The target is thioredoxin from Microbacterium keratanolyticum, a member of a family of small proteins that reduce disulfide bonds.

Target sequence: MTAVISLESPVIDAALLSRRETVILYFGAPWCGPCRSMSPMLAGVADAHPEKILLVKINIDEHPDLVTSEGISSVPVVKIYRDGALTQTLLGAVMRDEMVRALEV

The site has two neighboring parts. One runs from the target's W31 and C32 into a helix bearing G33, P34, R36 and S37. The other comprises its helical residues I60, D61, V67 and T68 and the loop from G71 to S74.

The starting design, an 85-residue minibinder, faces this site with its first and fourth helices: SYYAAILRLERALARLFEEEGPDAFEEAFDGIDIDDENAVLRVLDSFEDRLVRAAGVPIENEDMRRRLYEFIRAEYEYYRRVKKQ

In silico complex, binder last:
């Protein structure tokens, strides 16, 4: 079961946001220092719960329209959707323990 | 857009320091308390023209300067951590 994908579509639609009980939108960039350690941490957390969690990785350089529509002014940013509804936004680097608590896993 | 301009400035800043390796932020801010926003922004002033040229957009206001400070602090904390371990 796939727990980690990279966004290929130009849009984030309701079907994507409801594909798992919890959908994590991770906004990052290759030039972002903190993103380099946060990306594999998030992937590891999602892979530990593949039936519950889907991680969607979004490279902001590849999605300029989403920068505007999602209000992204820094990286990394995590947006947590539960059952298709946004429940939490985390700005900046987040430790694994804090992420595990936020995801309630 | 405004958010895109901020991210272009942050990308340009990251590239300027990445070219000098893991110690770049420590060297640029030697003797500066990274939690002292005004001190950090005075260092930013010293290379602002290079940053603006690289990004292709100006630093328009104090909100942009504050966001650049937060970016610098986050990058500094990251590179300091990876240097240790």
């Amino acid at each position: 079961m796939t727990a980690v994908i990279s966004l290929e579509s130009p849009v984030i639609d309701a079907a994507l946001l409801s594909r798992r009980e919890t959908v994590i939108l991770y906004f990052g960039a290759p030039w972002c220092g903190p993103c380099r350690s946060m990306s594999p941490m998030l992937a590891g957390v999602a892979d530990a719960h593949p039936e519950k969690i889907l991680l969607v990785k979004i490279n902001i350089d590849e999605h300029p329209d989403l920068v505007t529509s999602e209000g992204i002014s820094s990286v990394p940013v995590v947006k947590i959707y539960r059952d298709g509804a946004l429940t939490q936004t985390l700005l900046g680097a987040v430790m694994r323990d804090e992420m595990v608590r936020a995801l309630e896993v | 857009s405004y958010y895109a301009a901020i991210l272009r400035l942050e990308r340009a800043l990251a590239r300027l320091f990445e070219e000098e390796g893991p110690d770049a932020f420590e060297e640029a801010f030697d003797g500066i308390d990274i939690d002292d926003e005004n001190a950090v922004l005075r260092v930013l002033d010293s290379f602002e023209d290079r940053l603006v040229r690289a990004a292709g957009v100006p630093i328009e206001n104090e909100d942009m300067r504050r966001r650049l400070y937060e970016f610098i602090r986050a990058e500094y904390e990251y590179y300091r951590r990876v240097k240790k371990q």

Every structure and binding effect described here comes from computation, and none has been measured. Each design is made from, and compared with, the best one so far, called the template. All mutations are in the binder.

## Design 1: E10L

What does E10L, in the first helix, do to predicted binding?

Result: The design ranks better, and L10 enters the template. Glutamate and leucine both lie against the target's W31, so the partner is unchanged. Leucine probably suits the broad indole ring better because it offers a hydrocarbon surface, with no charge to be drawn away from water.

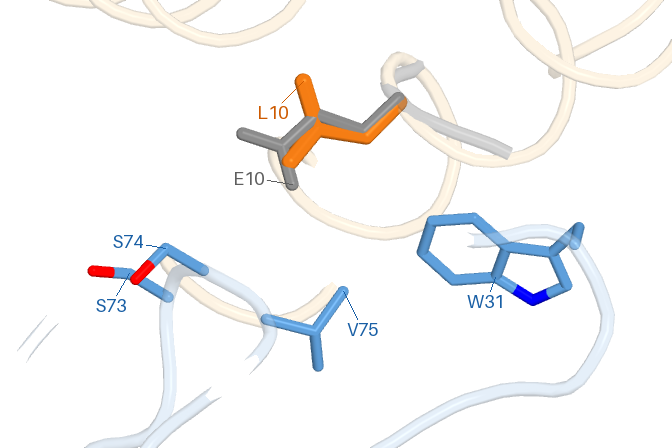
E10L beside target W31, S73, S74 and V75, with the old side chain in gray, the new one in orange and target residues in blue. These views use one predicted model apiece and draw its polar contacts as dashes; the text goes by what most predictions agree on, which may be fewer bonds.

## Design 2: Y78K

How does the binder fare with Y78K in the fourth helix?

Result: It is a far poorer predicted binder, so Y78 stays. The tyrosine covers the target's G33 and P34, where glycine and proline form a surface well suited to a flat ring. With lysine, no reliable complex emerges and new contacts cannot be described. A flexible, charged chain is presumably a poor substitute for that ring.

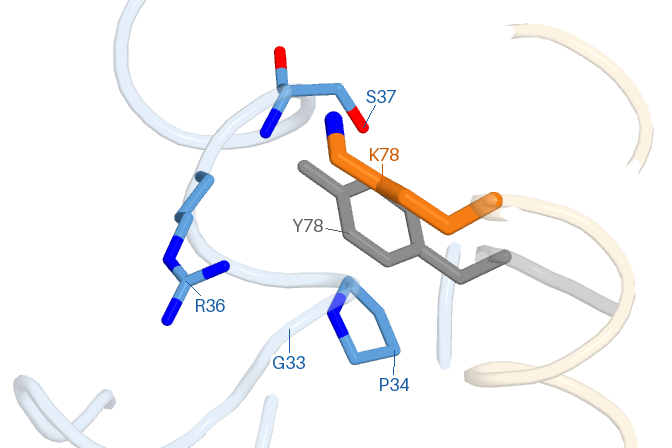
Y78K with target G33, P34, R36 and S37.

## Design 3: E75D

E75D shortens a fourth-helix side chain by one carbon and keeps its charge. What follows?

Result: The mutation is predicted to be highly damaging and is dropped. E75 hydrogen bonds to the backbone of the target's G33, whereas D75 only rests against the target's P34. The binder's Y79 also loses its hydrogen bond to target R36, while Y78 gains a contact with target S37. Aspartate seems too short to reach the backbone, and the surrounding contacts shift.

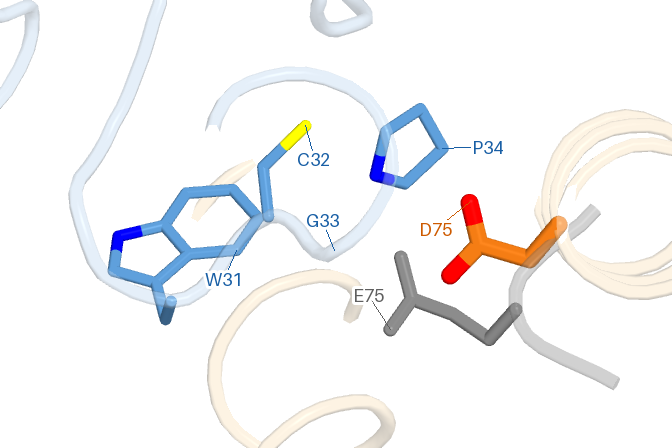
E75D with target W31, C32, G33 and P34.

## Design 4: L7Q

What is the effect of L7Q, in the first helix?

Result: This design ranks far worse, and the template keeps leucine. L7 nestles among the target's I60, V67, I72, S73 and S74, a patch with a largely hydrophobic lining. The glutamine variant cannot be placed on the target with confidence. A likely reason is that burying a polar amide among these aliphatic side chains costs hydrogen bonds to water that the patch cannot repay.

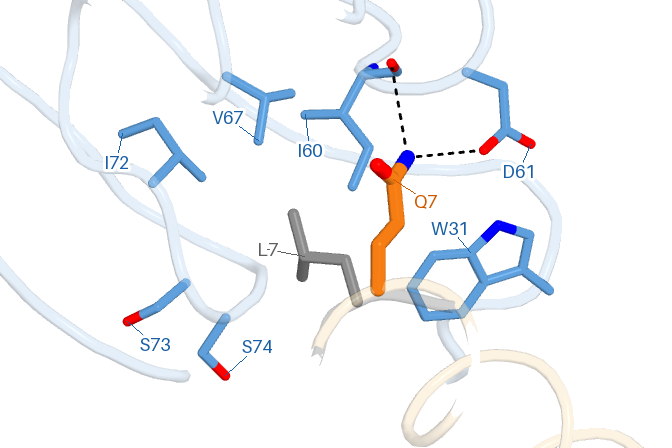
L7Q with target W31, I60, D61, V67, I72, S73 and S74.

## Design 5: Y3P

Y3P puts proline near the start of the first helix. How does it compare?

Result: It is superior by the score, and P3 is carried forward. Y3 touches the target's G71, I72 and S73; the smaller proline keeps G71 and S73 but gives up I72. Losing a contact does not explain the gain. Proline often fits the first turn of a helix, where no backbone NH is needed for helical hydrogen bonding, and it may steady this end of the binder.

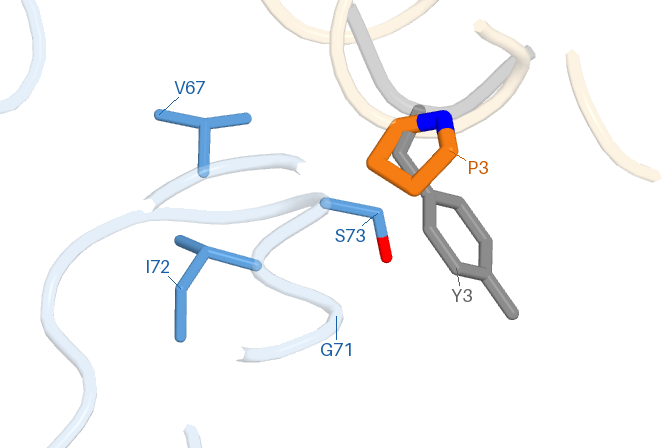
Y3P with target V67, G71, I72 and S73.

## Design 6: E75R

What happens when E75R places a long, positive side chain in the fourth helix?

Result: The change is predicted to be strongly deleterious, and E75 remains. No trustworthy pose is obtained. Glutamate can accept a hydrogen bond from the backbone NH of target G33, while arginine's side chain is a donor. Together with E75D, this suggests that the position needs both an acceptor and enough length to deliver it.

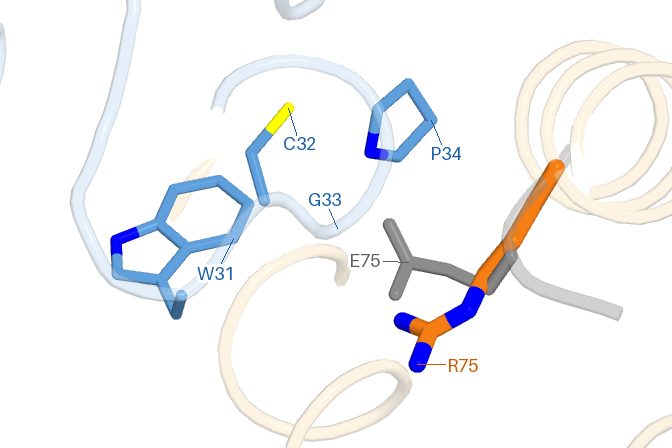
E75R with target W31, C32, G33 and P34.

## Design 7: L51I and R67N

How does pairing L51I in the third helix with R67N in the fourth turn out?

Result: The pair makes a better predicted binder, and both mutations join the template. Position 51 has no lasting target contact with either side chain. The binder's R67 hydrogen bonds to target S73, and N67 bonds specifically to that residue's backbone. Nearby, the binder's Y2 comes to lie on S73, while P3 leaves S73 for target V67. A short amide may hold the loop more snugly than a flexible arginine, but neither mutation is tested alone, so the credit cannot be divided.

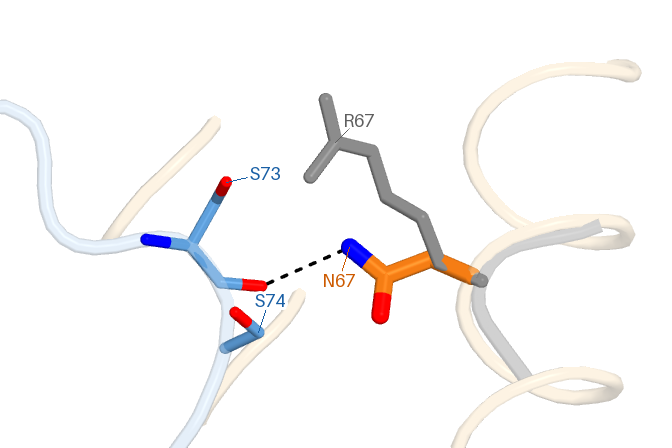
R67N with target S73 and S74.

## Design 8: I6T and N61S

What comes of combining I6T in the first helix with N61S in a loop?

Result: The design is far inferior by the score, and neither mutation is kept. Binder position 61 makes no steady target contact before or after. T6 touches target S73, as I6 does, but its neighbors rearrange: Y2 loses S73, P3 moves from target V67 back to S73, and N67 loses its backbone hydrogen bond. The smaller, more polar threonine may support this cluster less well, though this pair alone cannot show which mutation is responsible.

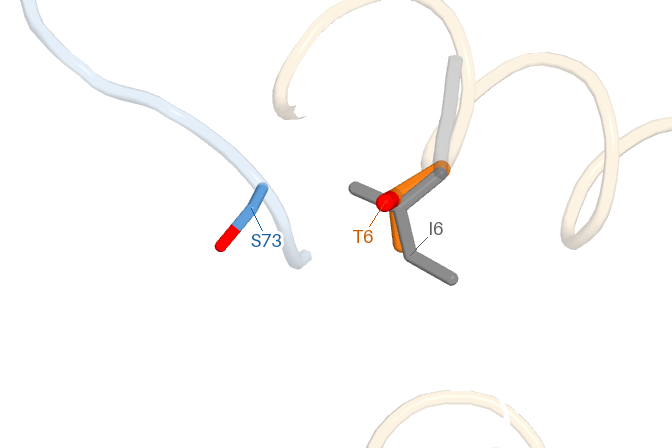
I6T with target S73.

## Design 9: R81A

R81A trims a long side chain in the fourth helix. Does the ranking change?

Result: The mutation is predicted to be neutral, and the template retains R81. Although this arginine hydrogen bonds to target S37 in the starting design, it only grazes S37 in the current template. Alanine has no persistent contact at all. So marginal an interaction apparently contributes little.

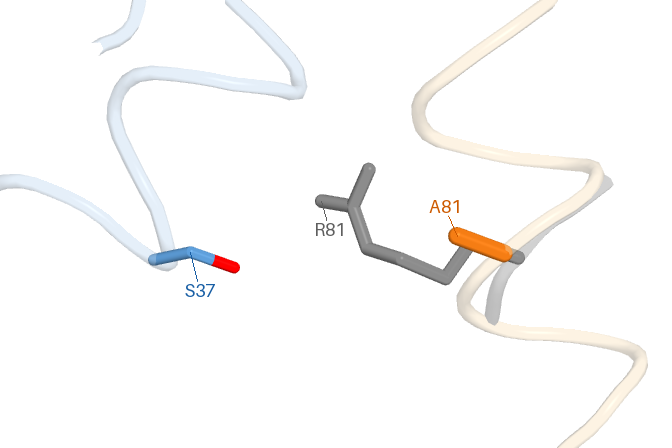
R81A with target S37.

## Design 10: Y69A

How does Y69A, also in the fourth helix, affect the design?

Result: It ranks worse, so the tyrosine stays. Neither Y69 nor A69 holds a contact with the target, and the interface offers no explanation. Removing a large ring might weaken the binder's own packing around a helix that carries several contact residues.

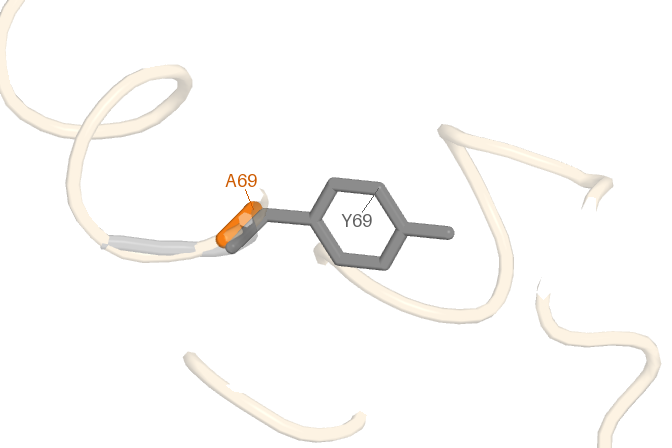
Y69A, with no target residue close enough to be drawn.

## Design 11: D49E

What does D49E, in the third helix, do to the prediction?

Result: The change is predicted to be tolerated, with no clear gain, and D49 stays. Neither acid engages the target. Unlike at position 75, the difference between aspartate and glutamate seems unimportant here, plausibly because there is no target group to reach.

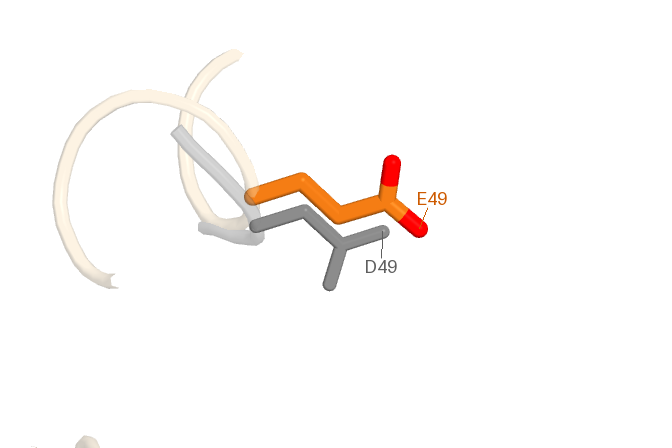
D49E, with no target residue near enough to appear.

## Design 12: E60S

E60S removes a negative charge from a binder loop. How does this design compare?

Result: It ranks about the same, leaving the template unchanged. Neither side chain has a regular partner on the target, and a small polar residue appears to serve this loop as well as a charged one.

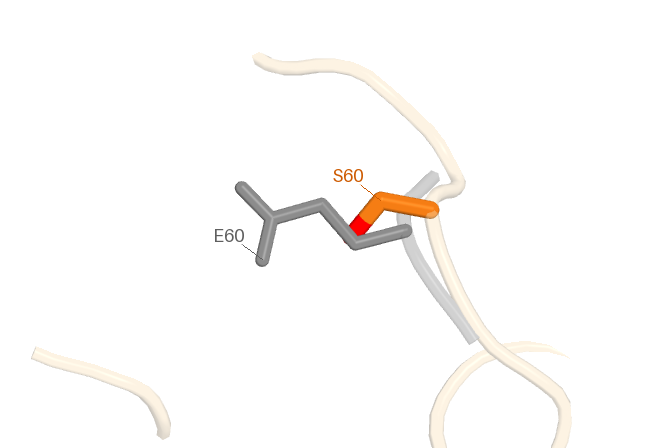
E60S, with no target residue close enough to be shown.

## Design 13: I6T and I34V

What happens when I6T is accompanied by I34V, in a binder loop?

Result: This is a poorer predicted binder, and both mutations are set aside. Binder position 34 forms no stable target contact with either residue. T6 still touches target S73 and L10 gains target S74, but Y2's contact with S73 and N67's hydrogen bond to its backbone disappear. These losses recur from design 8, casting suspicion on the shared I6T. The contacts do not settle why the drop is smaller this time.

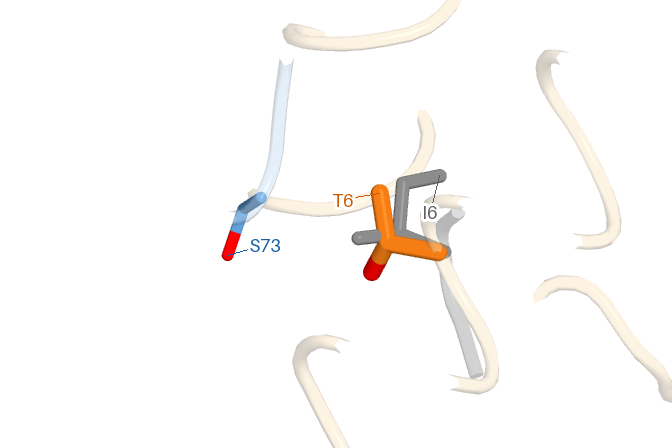
I6T with target S73.

## Design 14: D23E and D30A

How do D23E in the second helix and D30A in a loop fare together?

Result: The pair is predicted to be neutral and is not adopted. Neither position maintains a target contact before or after. Lengthening one acid and removing another away from the interface seems to matter little, although opposing effects could cancel.

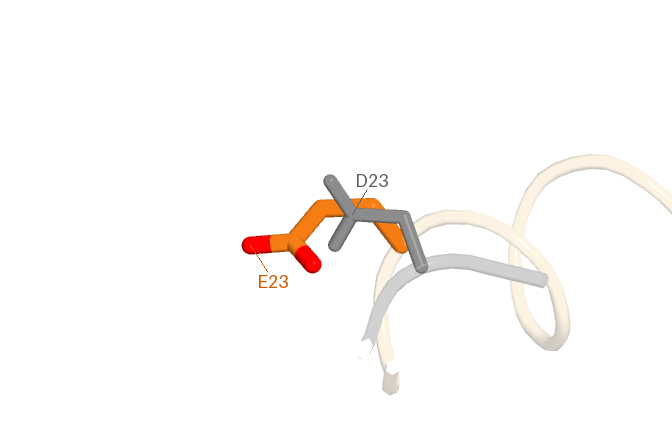
D23E, with no target residue near enough to be drawn.

## Design 15: D23E and L44V

What if D23E is instead combined with L44V, in the third helix?

Result: The combination is predicted to be deleterious, so the template stands. Neither position is in steady contact with the target, yet the binder's S1 loses its hydrogen bond to target T68. Since D23E also appears in the neutral design 14, L44V is the likelier cause, though it is not isolated. Valine is smaller and less favorable in helices than leucine, and might disturb the fold.

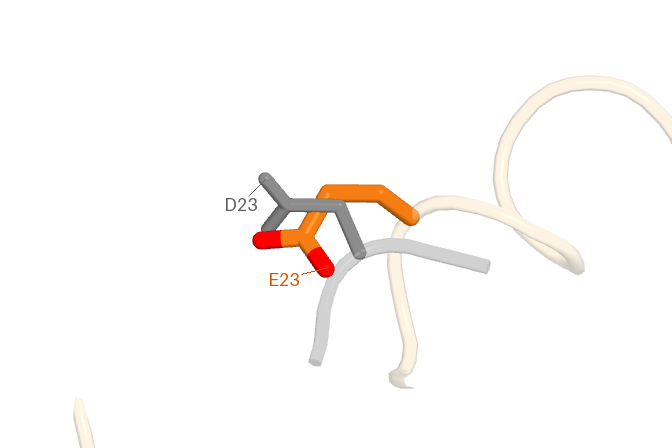
D23E, with the old binder laid onto the new pose and no target residue close enough to be drawn.

## Design 16: R11Q

What is the outcome of R11Q, in the first helix?

Result: The design is inferior by the score, and R11 is retained. Arginine both leans on the target's W31 and forms a salt bridge with its D61. Glutamine preserves the tryptophan contact but, being uncharged, cannot form the salt bridge. That missing charge pair is the most direct explanation.

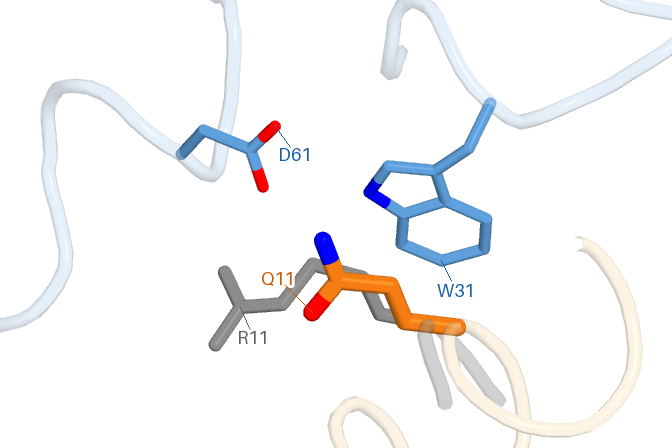
R11Q with target W31 and D61.

## Design 17: E70G

How does the fourth helix respond to E70G?

Result: The mutation is predicted to be damaging and is discarded. Position 70 has no sustained target contact in either form, so contacts do not account for this. Glycine tends to destabilize helices, and here it may loosen the stretch between the binder's N67 and F71, both of which meet the target.

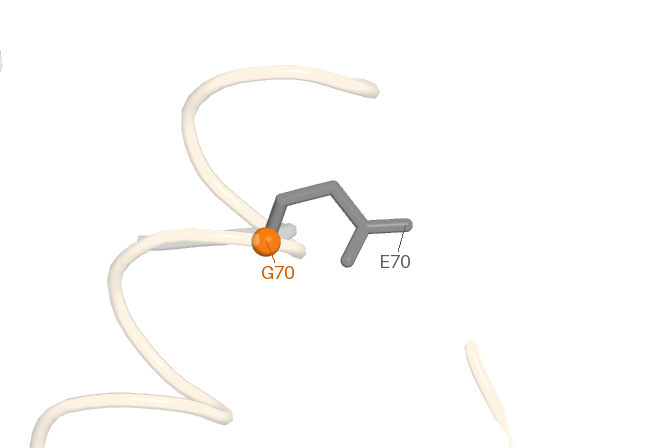
E70G, with no target residue close enough to appear.

## Design 18: I6T

What does I6T do on its own?

Result: It ranks far worse, and I6 stays. Threonine still touches target S73, but S1 loses its hydrogen bond to target T68, Y2 loses S73, and P3 slips from target V67 to S73. This mutation alone is thus enough to produce a large drop. All the I6T designs rank below the template and lose the Y2 contact, suggesting that isoleucine's nonpolar bulk helps seat the start of the helix against the target loop.

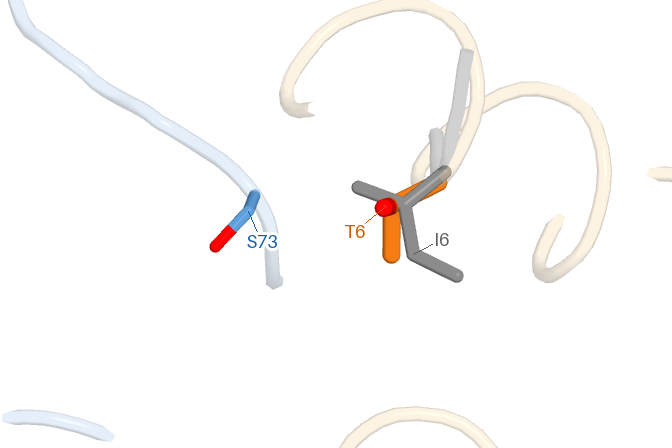
I6T with target S73.

## What the target asks of a binder

The best design overall is design 7, carrying Y3P, E10L, L51I and R67N. It ranks far better than the starting design, and its interface is predicted with confidence.

Final sequence: SYPAAILRLLRALARLFEEEGPDAFEEAFDGIDIDDENAVLRVLDSFEDRIVRAAGVPIENEDMRRNLYEFIRAEYEYYRRVKKQ

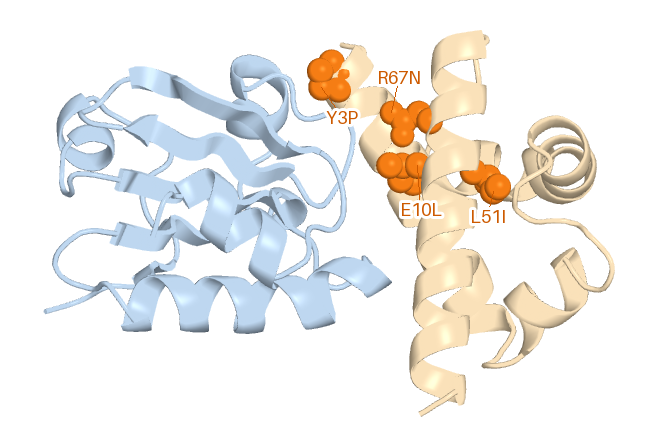
The whole final complex, with the target in pale blue, the binder in pale orange and the side chains that differ from the start as orange spheres.

On the first helix, the predictions favor hydrophobic side chains: L7 in the patch formed by target I60, V67 and I72, I6 against target S73, and L10 on target W31. The binder's R11, A14, R15 and F71 also surround that tryptophan, with R11 supplying a positive charge for target D61. Proline is preferred to tyrosine at position 3, where it finally rests on target V67 and T68.

On the fourth helix, they favor a full-length glutamate at 75 for the backbone of target G33, and the ring of Y78 over target G33 and P34. N67, favored together with L51I, hydrogen bonds to the backbone of target S73. Y79 bonds to target R36 but is not tested by mutation, while R81 appears dispensable.

The predictions argue against polar replacements at 6 and 7, lysine at 78, a shortened or oppositely charged side chain at 75, and loss of the charge at 11. Away from the interface, several changes to acidic residues are tolerated, but stripping the ring from Y69 or putting glycine at 70 is disfavored, probably because the contact residues depend on a well-supported helix.